Side-chain edits to an antibody Fv against a cold-shock domain

The site on this cold-shock domain (CSD) protein from the Terrabacteria group poses a mixed chemical problem: aromatic rings lie exposed on its strands, flanked by charged side chains. A binder has to cover the rings while leaving the charges paired or in water. All structures and binding changes described here are computed rather than measured.

Target sequence: MAKGNVKWFDQKRGYGFLSQKDGDDVFVYYKSIQKVGFKTLKEGEFVEFEIRARSKGHSEAVNVKIIQR

Starting Fv: VH: QVQLVQSGGEVKKPGASVKVSCKASGYTFTGSIISWVRQAPGQGLEWMGWIIPLFDVAKYAQKVQGRVSMTIDTHTSTANMELRSLRSDDTAVYYCAKDDTNDISSRDNNGILVWGQGTTVTVSS VL: DVVMTQSPLSLPVTLGQPASISCRSSQSLLDDRGDQYLSWFQQRPGQSPRRLIYKASDRDSGVPDRFSGSGSGTDFTLKISRVEAEDVGVYYCMQDYYPPITFGGGTKVEIK

Backbone model:
């Protein structure tokens, strides 16, 4: 499990990036957000997620949950 | 120079499929987003969907959901759109288009900027 | 879906005179940072669309300064200060604030 903050999220395109303290930024797609209703994130929200490796050294966040600090 | 070069026009019968290719050059292919937009004769522009090549994720317009597949080949910097179960009202010019970002991890993206030359698909009995 | 309504559908203009094209969206395109997700495209006869304006009012590089965009929220305008012969074509507005991306129906500009 990783934790980080929403760096930005483009709600119109349904994707964004999450920041980590000790890691690279991680891509997030709206279908991976565990939220009731409209699946979006706001800049700065604190999140918990799993990292799934993708090709060319890029990573994707899955099972993304908004959490309290 | 950013350039999108599409495959040639096609004539198809109802029920067939068509695959339109879009070869990109002049930028890092995985740094942007490709949309597909069509234009029926004498009509306006209709968005069909987009694909993010870096992550191989696509979103389709609801009207064509279930009949369309958008794929990429990063080795050849090519986006492909396949439309299945063709109908006469699928007759249109099909465009691929690139967003103005060159870095998908940047929030700076003002949407569609560069268009391919278009591919005419005619569906007739 | 956000409906984009353009007017007029056809706009005959005299060379050297101004032209004005209206675009209305069924929902506000303004985000909480003040950005407006409205673009204008020109399609000359037999050609692909070309973007002129993004963020409602920002002109793309290489676009003549006789083209300007304005408006706020739901009401947007493209103006051509002095129409030239090469400005003939169909103009489309586009929103990309709410999925799916939607276009206006187009405004055909002709020289009369």
């Amino acid at each position: 499990m990783a934790k980080g903050n929403v760096k930005w999220f483009d709600q119109k395109r349904g994707y964004g990036f999450l920041s980590q303290k000790d890691g690279d930024d991680v891509f997030v797609y709206y279908k991976s957000i565990q939220k009731v209703g409209f699946k979006t994130l706001k800049e700065g929200e604190f999140v918990e997620f799993e990292i799934r490796a993708r090709s060319k050294g890029h990573s994707e966040a899955v099972n993304v949950k908004i959490i309290q600090r | 120079q950013v350039q999108l070069v599409q495959s040639g026009g096609e004539v198809k019968k109802p029920g067939a499929s068509v695959k339109v290719s879009c070869k990109a050059s002049g930028y890092t292919f995985t740094g942007s987003i490709i949309s597909w937009v069509r234009q029926a004769p004498g009509q306006g522009l209709e968005w069909m969907g987009w694909i993010i090549p870096l992550f191989d994720v696509a979103k389709y317009a609801q009207k064509v959901q279930g009949r369309v597949s958008m794929t990429i080949d990063t080795h050849t910097s090519t986006a492909n759109m396949e439309l299945r179960s063709l109908r006469s009202d699928d007759t249109a010019v099909y465009y691929c288009a690139k967003d103005d970002t060159n870095d998908i991890s940047s929030r700076d993206n003002n949407g569609i900027l560069v268009w391919g030359q278009g591919t005419t698909v005619t569906v007739s009995s | 879906d956000v409906v984009m309504t353009q007017s007029p559908l056809s706009l005959p203009v005299t060379l050297g005179q101004p032209a004005s094209i209206s675009c209305r969206s069924s929902q506000s395109l303004l985000d909480d940072r003040g950005d407006q997700y409205l673009s204008w495209f020109q399609q000359r006869p037999g050609q692909s669309p070309r973007r002129l304006i993004y963020k409602a009012s920002d002109r793309d590089s290489g676009v003549p300064d006789r083209f300007s965009g304005s408006g706020s929220g739901t009401d947007f305008t493209l103006k051509i200060s002095r129409v030239e012969a090469e400005d003939v074509g169909v103009y489309y507005c586009m929103q990309d604030y709410y999925p799916p991306i939607t276009f206006g129906g187009g405004t055909k500009v002709e020289i009369k």

Numbering is sequential along each chain. Binder residues are marked heavy or light, and unmarked residues belong to the target. At the start, heavy CDR-H2 lies across Y15, F17, F27, Y29 and H58, while heavy CDR-H3 reaches W8, Y15, F17 and E43. Heavy D99 and light D96 form salt bridges with R13. Each mutant is built from and compared with the reference, the best design so far.

Adding heavy I104→W and light D96→E to the binder should make binding weaker. In the reference, heavy I104 in CDR-H3 rests on Y15, and light D96 in CDR-L3 pairs with R13. Both replacements are larger and may fit poorly, but the mutant has no reliable pose to show this.

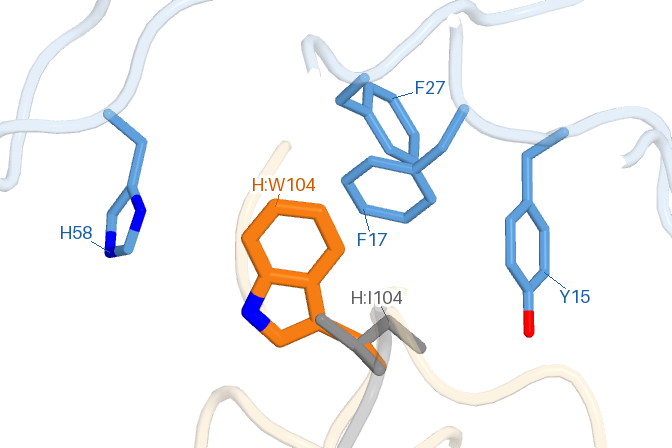
Heavy I104→W near Y15, F17, F27 and H58, with the old side chain gray, the new one orange and target residues blue. Each close-up shows one of several predicted models, with close polar atoms joined by dashes; the text counts only contacts that most of the models share.

Should light Y37→F be adopted, the target is predicted to be held about equally tightly. Either ring at this CDR-L1 position lies against K12, suggesting that the hydroxyl adds little. The reference stays.

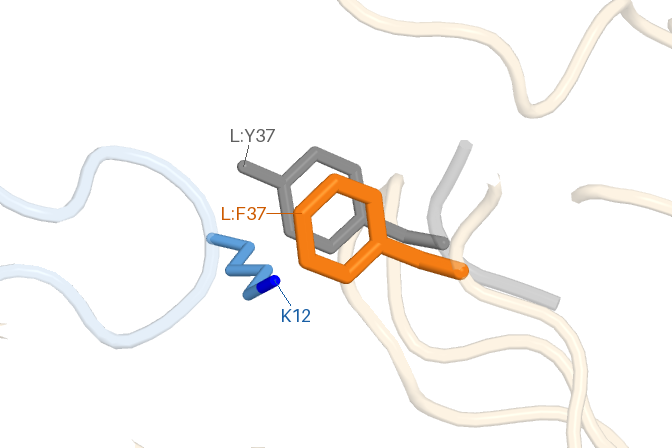
Light Y37→F beside target K12.

Against the target, heavy F55→I with light Y97→E makes for a better predicted binder, which becomes the reference. In CDR-H2, heavy F55 contacts F17, F27 and H58; the isoleucine contacts F27, Y29 and E60 and keeps the backbone hydrogen bond to R54. Nearby, heavy I52 shifts from Y15 to Y29, heavy L54 gains F27, and heavy A58 loses its backbone bond to Y29. The smaller, branched side chain may let the loop settle differently. Light E97 only grazes K12, though its charge could suit that lysine, so neither edit can take sole credit.

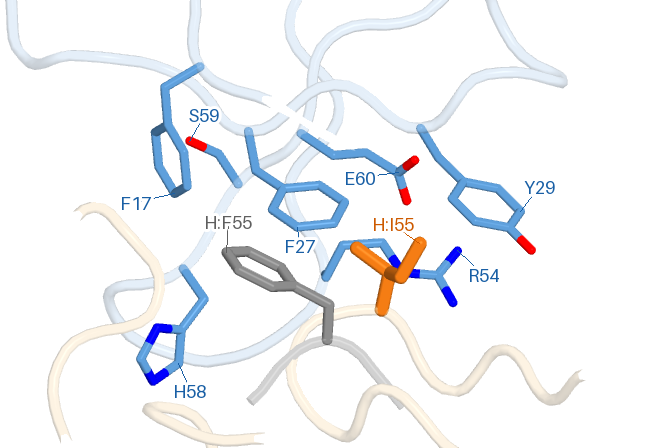
Heavy F55→I among target F17, F27, Y29, R54, H58 and E60.

Adding heavy I55→Q and heavy D56→Q should weaken binding. Heavy Q55 keeps F27 and the bond to R54 but gives up Y29 and E60, and heavy L54 comes off F27. A polar amide probably suits this aromatic patch less well. Heavy position 56 only brushes R54 in either form, but removing its charge may also cost some attraction.

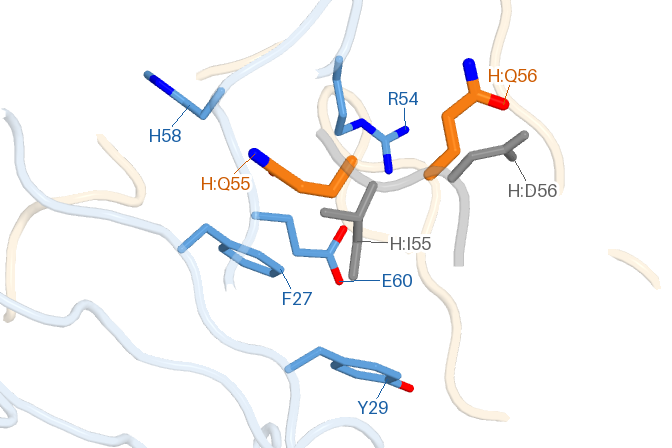
Heavy I55→Q and heavy D56→Q near target F27, Y29, R54 and E60.

With heavy T30→S and heavy G31→E adopted, the target should be held more tightly, and both edits are carried forward. Within CDR-H1, the hydrogen bond to H58 passes from heavy T30 to heavy E31, where glycine had no lasting contact. Heavy L54 gains G57, while heavy I52 loses F27. A carboxylate is a plausible partner for histidine, although the two edits are not tested apart.

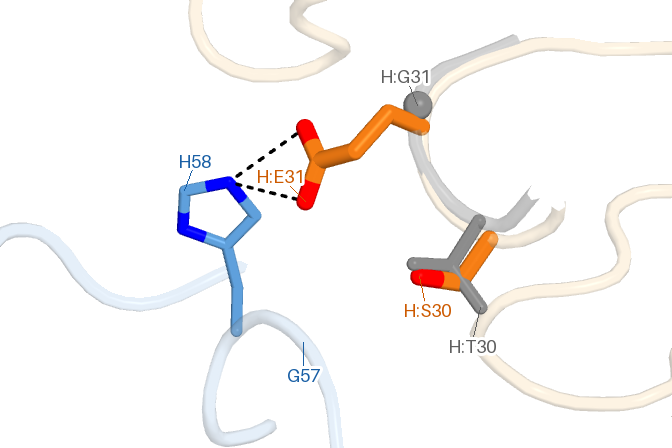
Heavy T30→S and heavy G31→E beside target G57 and H58.

Heavy S30→R makes for an essentially unchanged binder in the prediction, and is not kept. Where serine has no persistent contact, arginine lies along K56 and hydrogen-bonds to its backbone, while heavy L54 loses G57. The cost of ordering a long, positive side chain beside a lysine may cancel the gain.

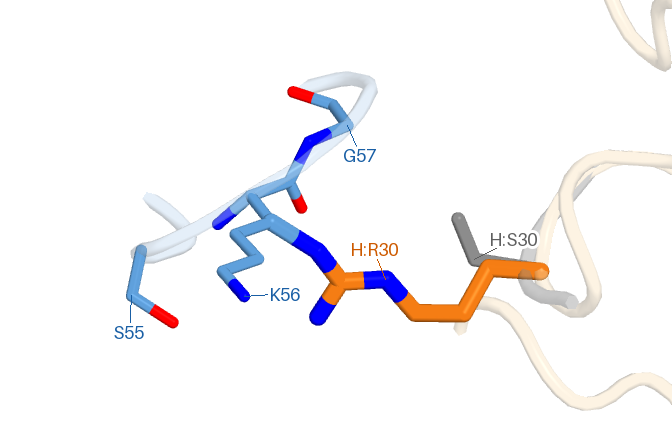
Heavy S30→R beside target S55, K56 and G57.

Adding heavy E31→D and light Y37→K should make binding weaker. The shorter acid still bonds to H58, but heavy I52 loses Y29, heavy L54 loses G57 and heavy I104 loses F27. Light K37 gives up the tyrosine's faint contact with K12. Either the shorter reach or repulsion between the lysines could be responsible.

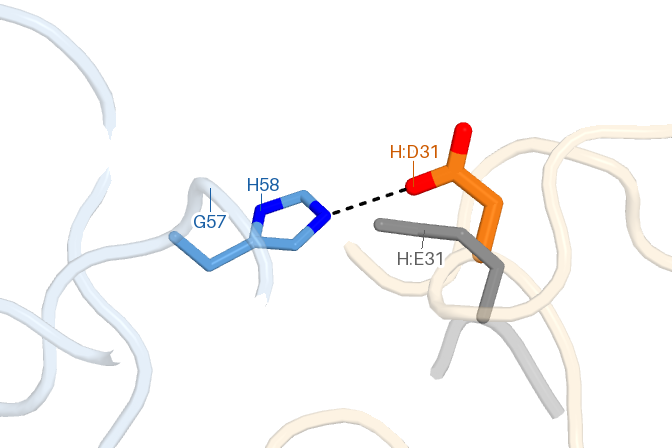
Heavy E31→D beside target G57 and H58.

Should heavy S105→Y be adopted, the target is expected to be held far more weakly. Like serine, tyrosine at this CDR-H3 position contacts F17 and makes a backbone hydrogen bond to W8. Its neighbor heavy I104, however, loses F17 and F27, and heavy L54 loses G57. The added ring appears to crowd the loop off the aromatic face.

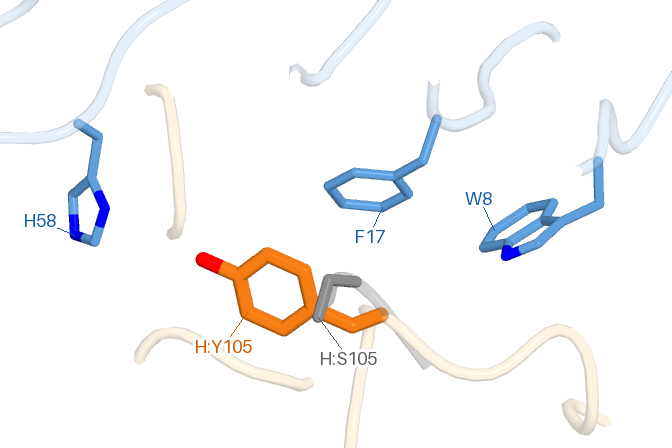
Heavy S105→Y near target W8, F17 and H58.

Against the target, heavy I104→T with light P99→L makes for a far worse predicted binder. Heavy I104 spans Y15, F17 and F27, whereas threonine retains only F17 and adds a backbone bond to W8. Heavy L54 picks up Y15 and F17, apparently without making up the difference. In CDR-L3, leucine largely loses the proline's contact with K12. Reduced nonpolar cover and a less constrained light loop may both contribute.

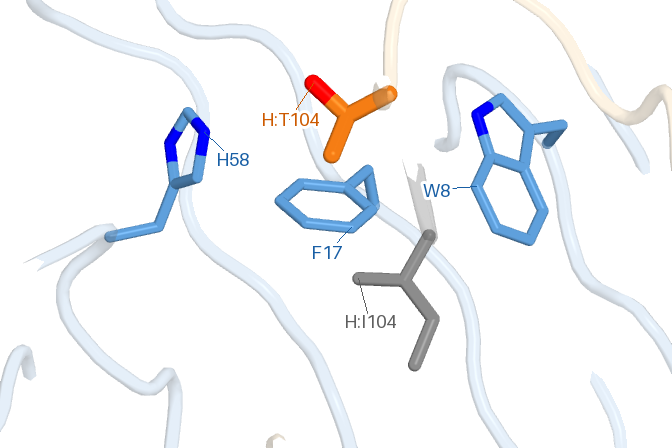
Heavy I104→T near target W8, F17 and H58, with the old binder laid onto the new pose.

Introducing heavy S30→G and light P99→D should make binding much weaker. Heavy position 30 has no stable contact before or after. Light D99 only skims K12 despite its opposite charge, and heavy I104 and heavy N109 lose F27 and R13, respectively. Both edits free the backbone, so loop shape may matter more here than an added acid.

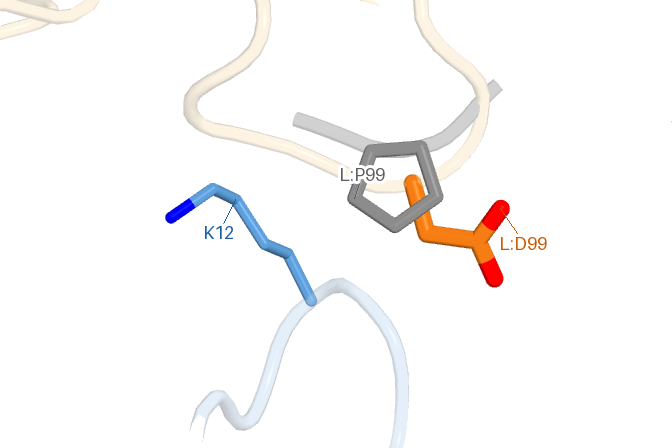
Light P99→D beside target K12.

With heavy E31→S and heavy S105→I, the target should be held far more weakly. The original residues bond to H58 and W8, respectively, but the mutant cannot be placed with confidence. Shorter reach toward H58 and crowding near F17 are therefore only possible explanations.

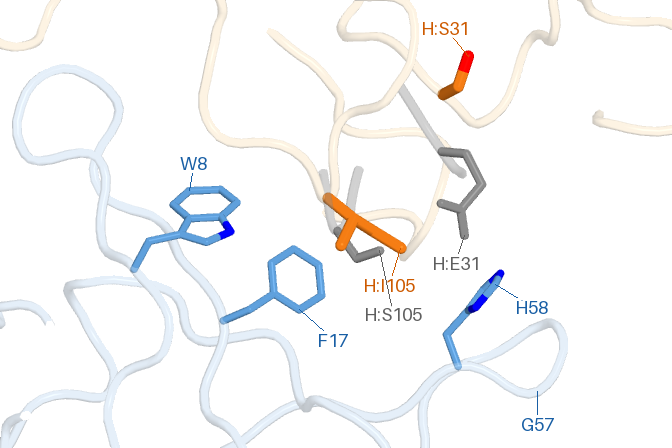
Heavy S105→I and heavy E31→S with target W8, F17, G57 and H58.

Heavy I104→V with heavy N109→E makes for a much worse modelled binder. In the reference, these CDR-H3 residues touch the aromatic face and R13, respectively. Valine shortens the nonpolar side chain, and glutamate adds an acid near an already paired arginine. With no dependable pose, the cause remains open.

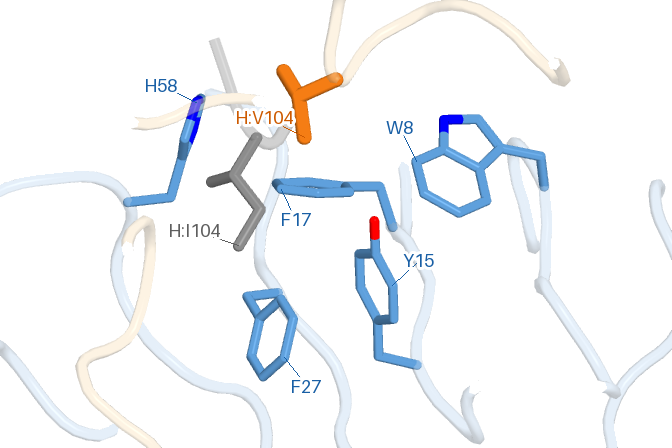
Heavy I104→V among target W8, Y15, F17, F27 and H58.

Adding heavy S106→G and light Y37→K should weaken binding. Heavy position 106 remains at the fringe of W8, and light K37 again leaves K12. New backbone bonds form to K7 and R13, but the salt bridge from heavy D99 to R13 is lost. A looser CDR-H3 or the added positive charge could disturb this region.

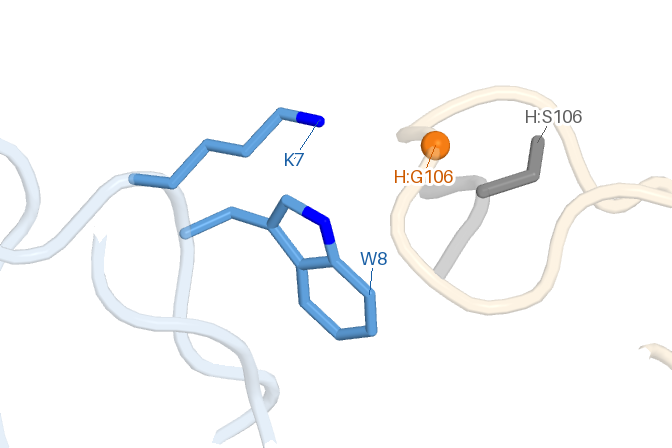
Heavy S106→G beside target K7 and W8.

Should heavy L54→F be adopted, the target is predicted to be held more tightly, and this mutant becomes the reference. Leucine at this CDR-H2 position touches F27, G57 and H58; phenylalanine keeps F27 and H58. Heavy I52 loses Y29 and heavy N109 loses R13, so new contacts do not explain the gain. The flat ring may simply fit the target's rings better.

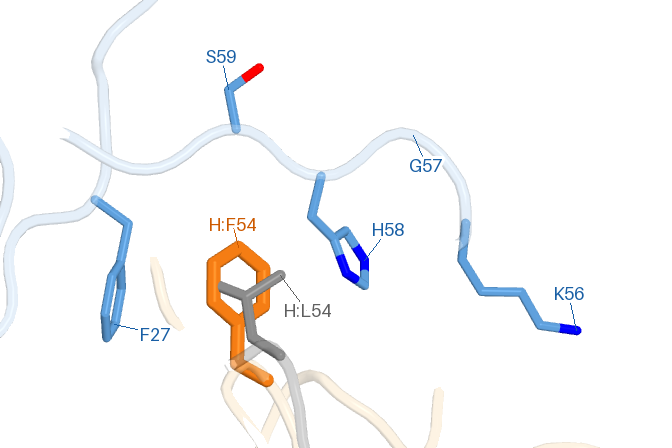
Heavy L54→F near target F27, G57 and H58.

Against the target, heavy I104→M with heavy G111→A makes for a far worse predicted binder. Methionine keeps Y15 and F27 but misses F17, while heavy position 111 in CDR-H3 stays marginal to R13. New hydrogen bonds elsewhere, to Y15 and K12, do not compensate. The loop may need isoleucine's branched shape, glycine's backbone freedom, or both.

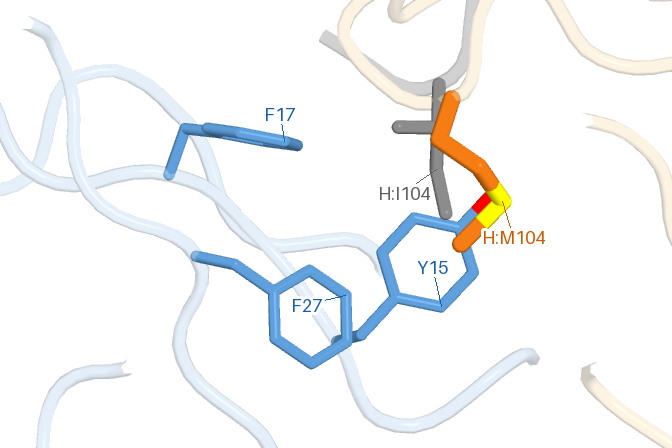
Heavy I104→M against target Y15, F17 and F27.

Adding heavy R107→N and light R33→K should make binding weaker. Asparagine in CDR-H3 still rests on W8 but cannot replace the arginine's salt bridge with E43. Light K33 gains only a glancing contact with F9, so the lost charge pair is the likelier cause.

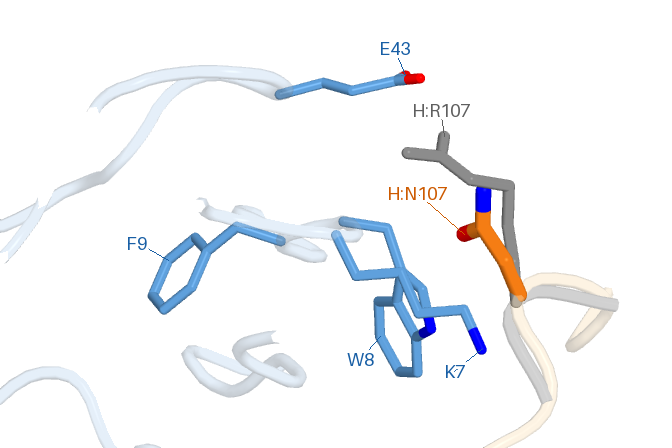
Heavy R107→N near target K7, W8, F9 and E43.

The best design carries heavy T30→S, heavy G31→E, heavy L54→F, heavy F55→I and light Y97→E, and is predicted to bind far better than the start.

Final Fv: VH: QVQLVQSGGEVKKPGASVKVSCKASGYTFSESIISWVRQAPGQGLEWMGWIIPFIDVAKYAQKVQGRVSMTIDTHTSTANMELRSLRSDDTAVYYCAKDDTNDISSRDNNGILVWGQGTTVTVSS VL: DVVMTQSPLSLPVTLGQPASISCRSSQSLLDDRGDQYLSWFQQRPGQSPRRLIYKASDRDSGVPDRFSGSGSGTDFTLKISRVEAEDVGVYYCMQDEYPPITFGGGTKVEIK

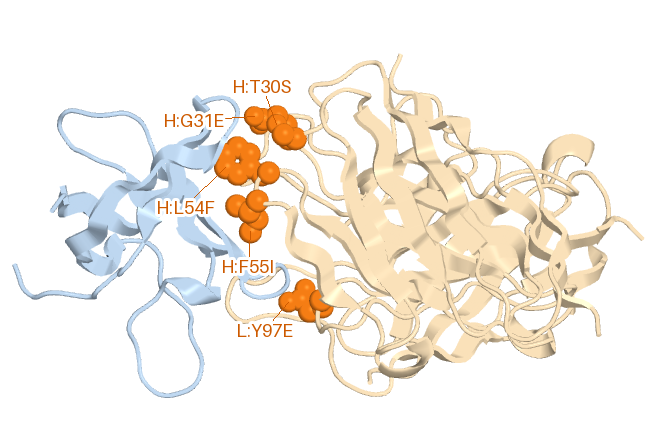
The final complex, with the target pale blue, the binder pale orange and side chains that differ from the start as orange spheres.

The predictions favor closely fitted nonpolar cover of the aromatic face: phenylalanine at heavy 54 against F27 and H58, isoleucine at heavy 55 against F27 and Y29, and isoleucine at heavy 104 across Y15, F17 and F27, with a small serine beside it at heavy 105. Every replacement of heavy I104 fares worse, though each comes with a second edit. Near H58, heavy S30 and heavy E31 are favored as a polar pair, with the serine supplying the hydrogen bond in the final model.

At the edges, the predictions favor keeping acids at heavy 99 and light 96 for R13, arginine at heavy 107 for W8 and E43, and proline at light 99 and an aromatic ring at light 37 for K12. They argue against bulk at heavy 105 and, less directly because the edits are paired, against a polar side chain at heavy 55 or lysine at light 37.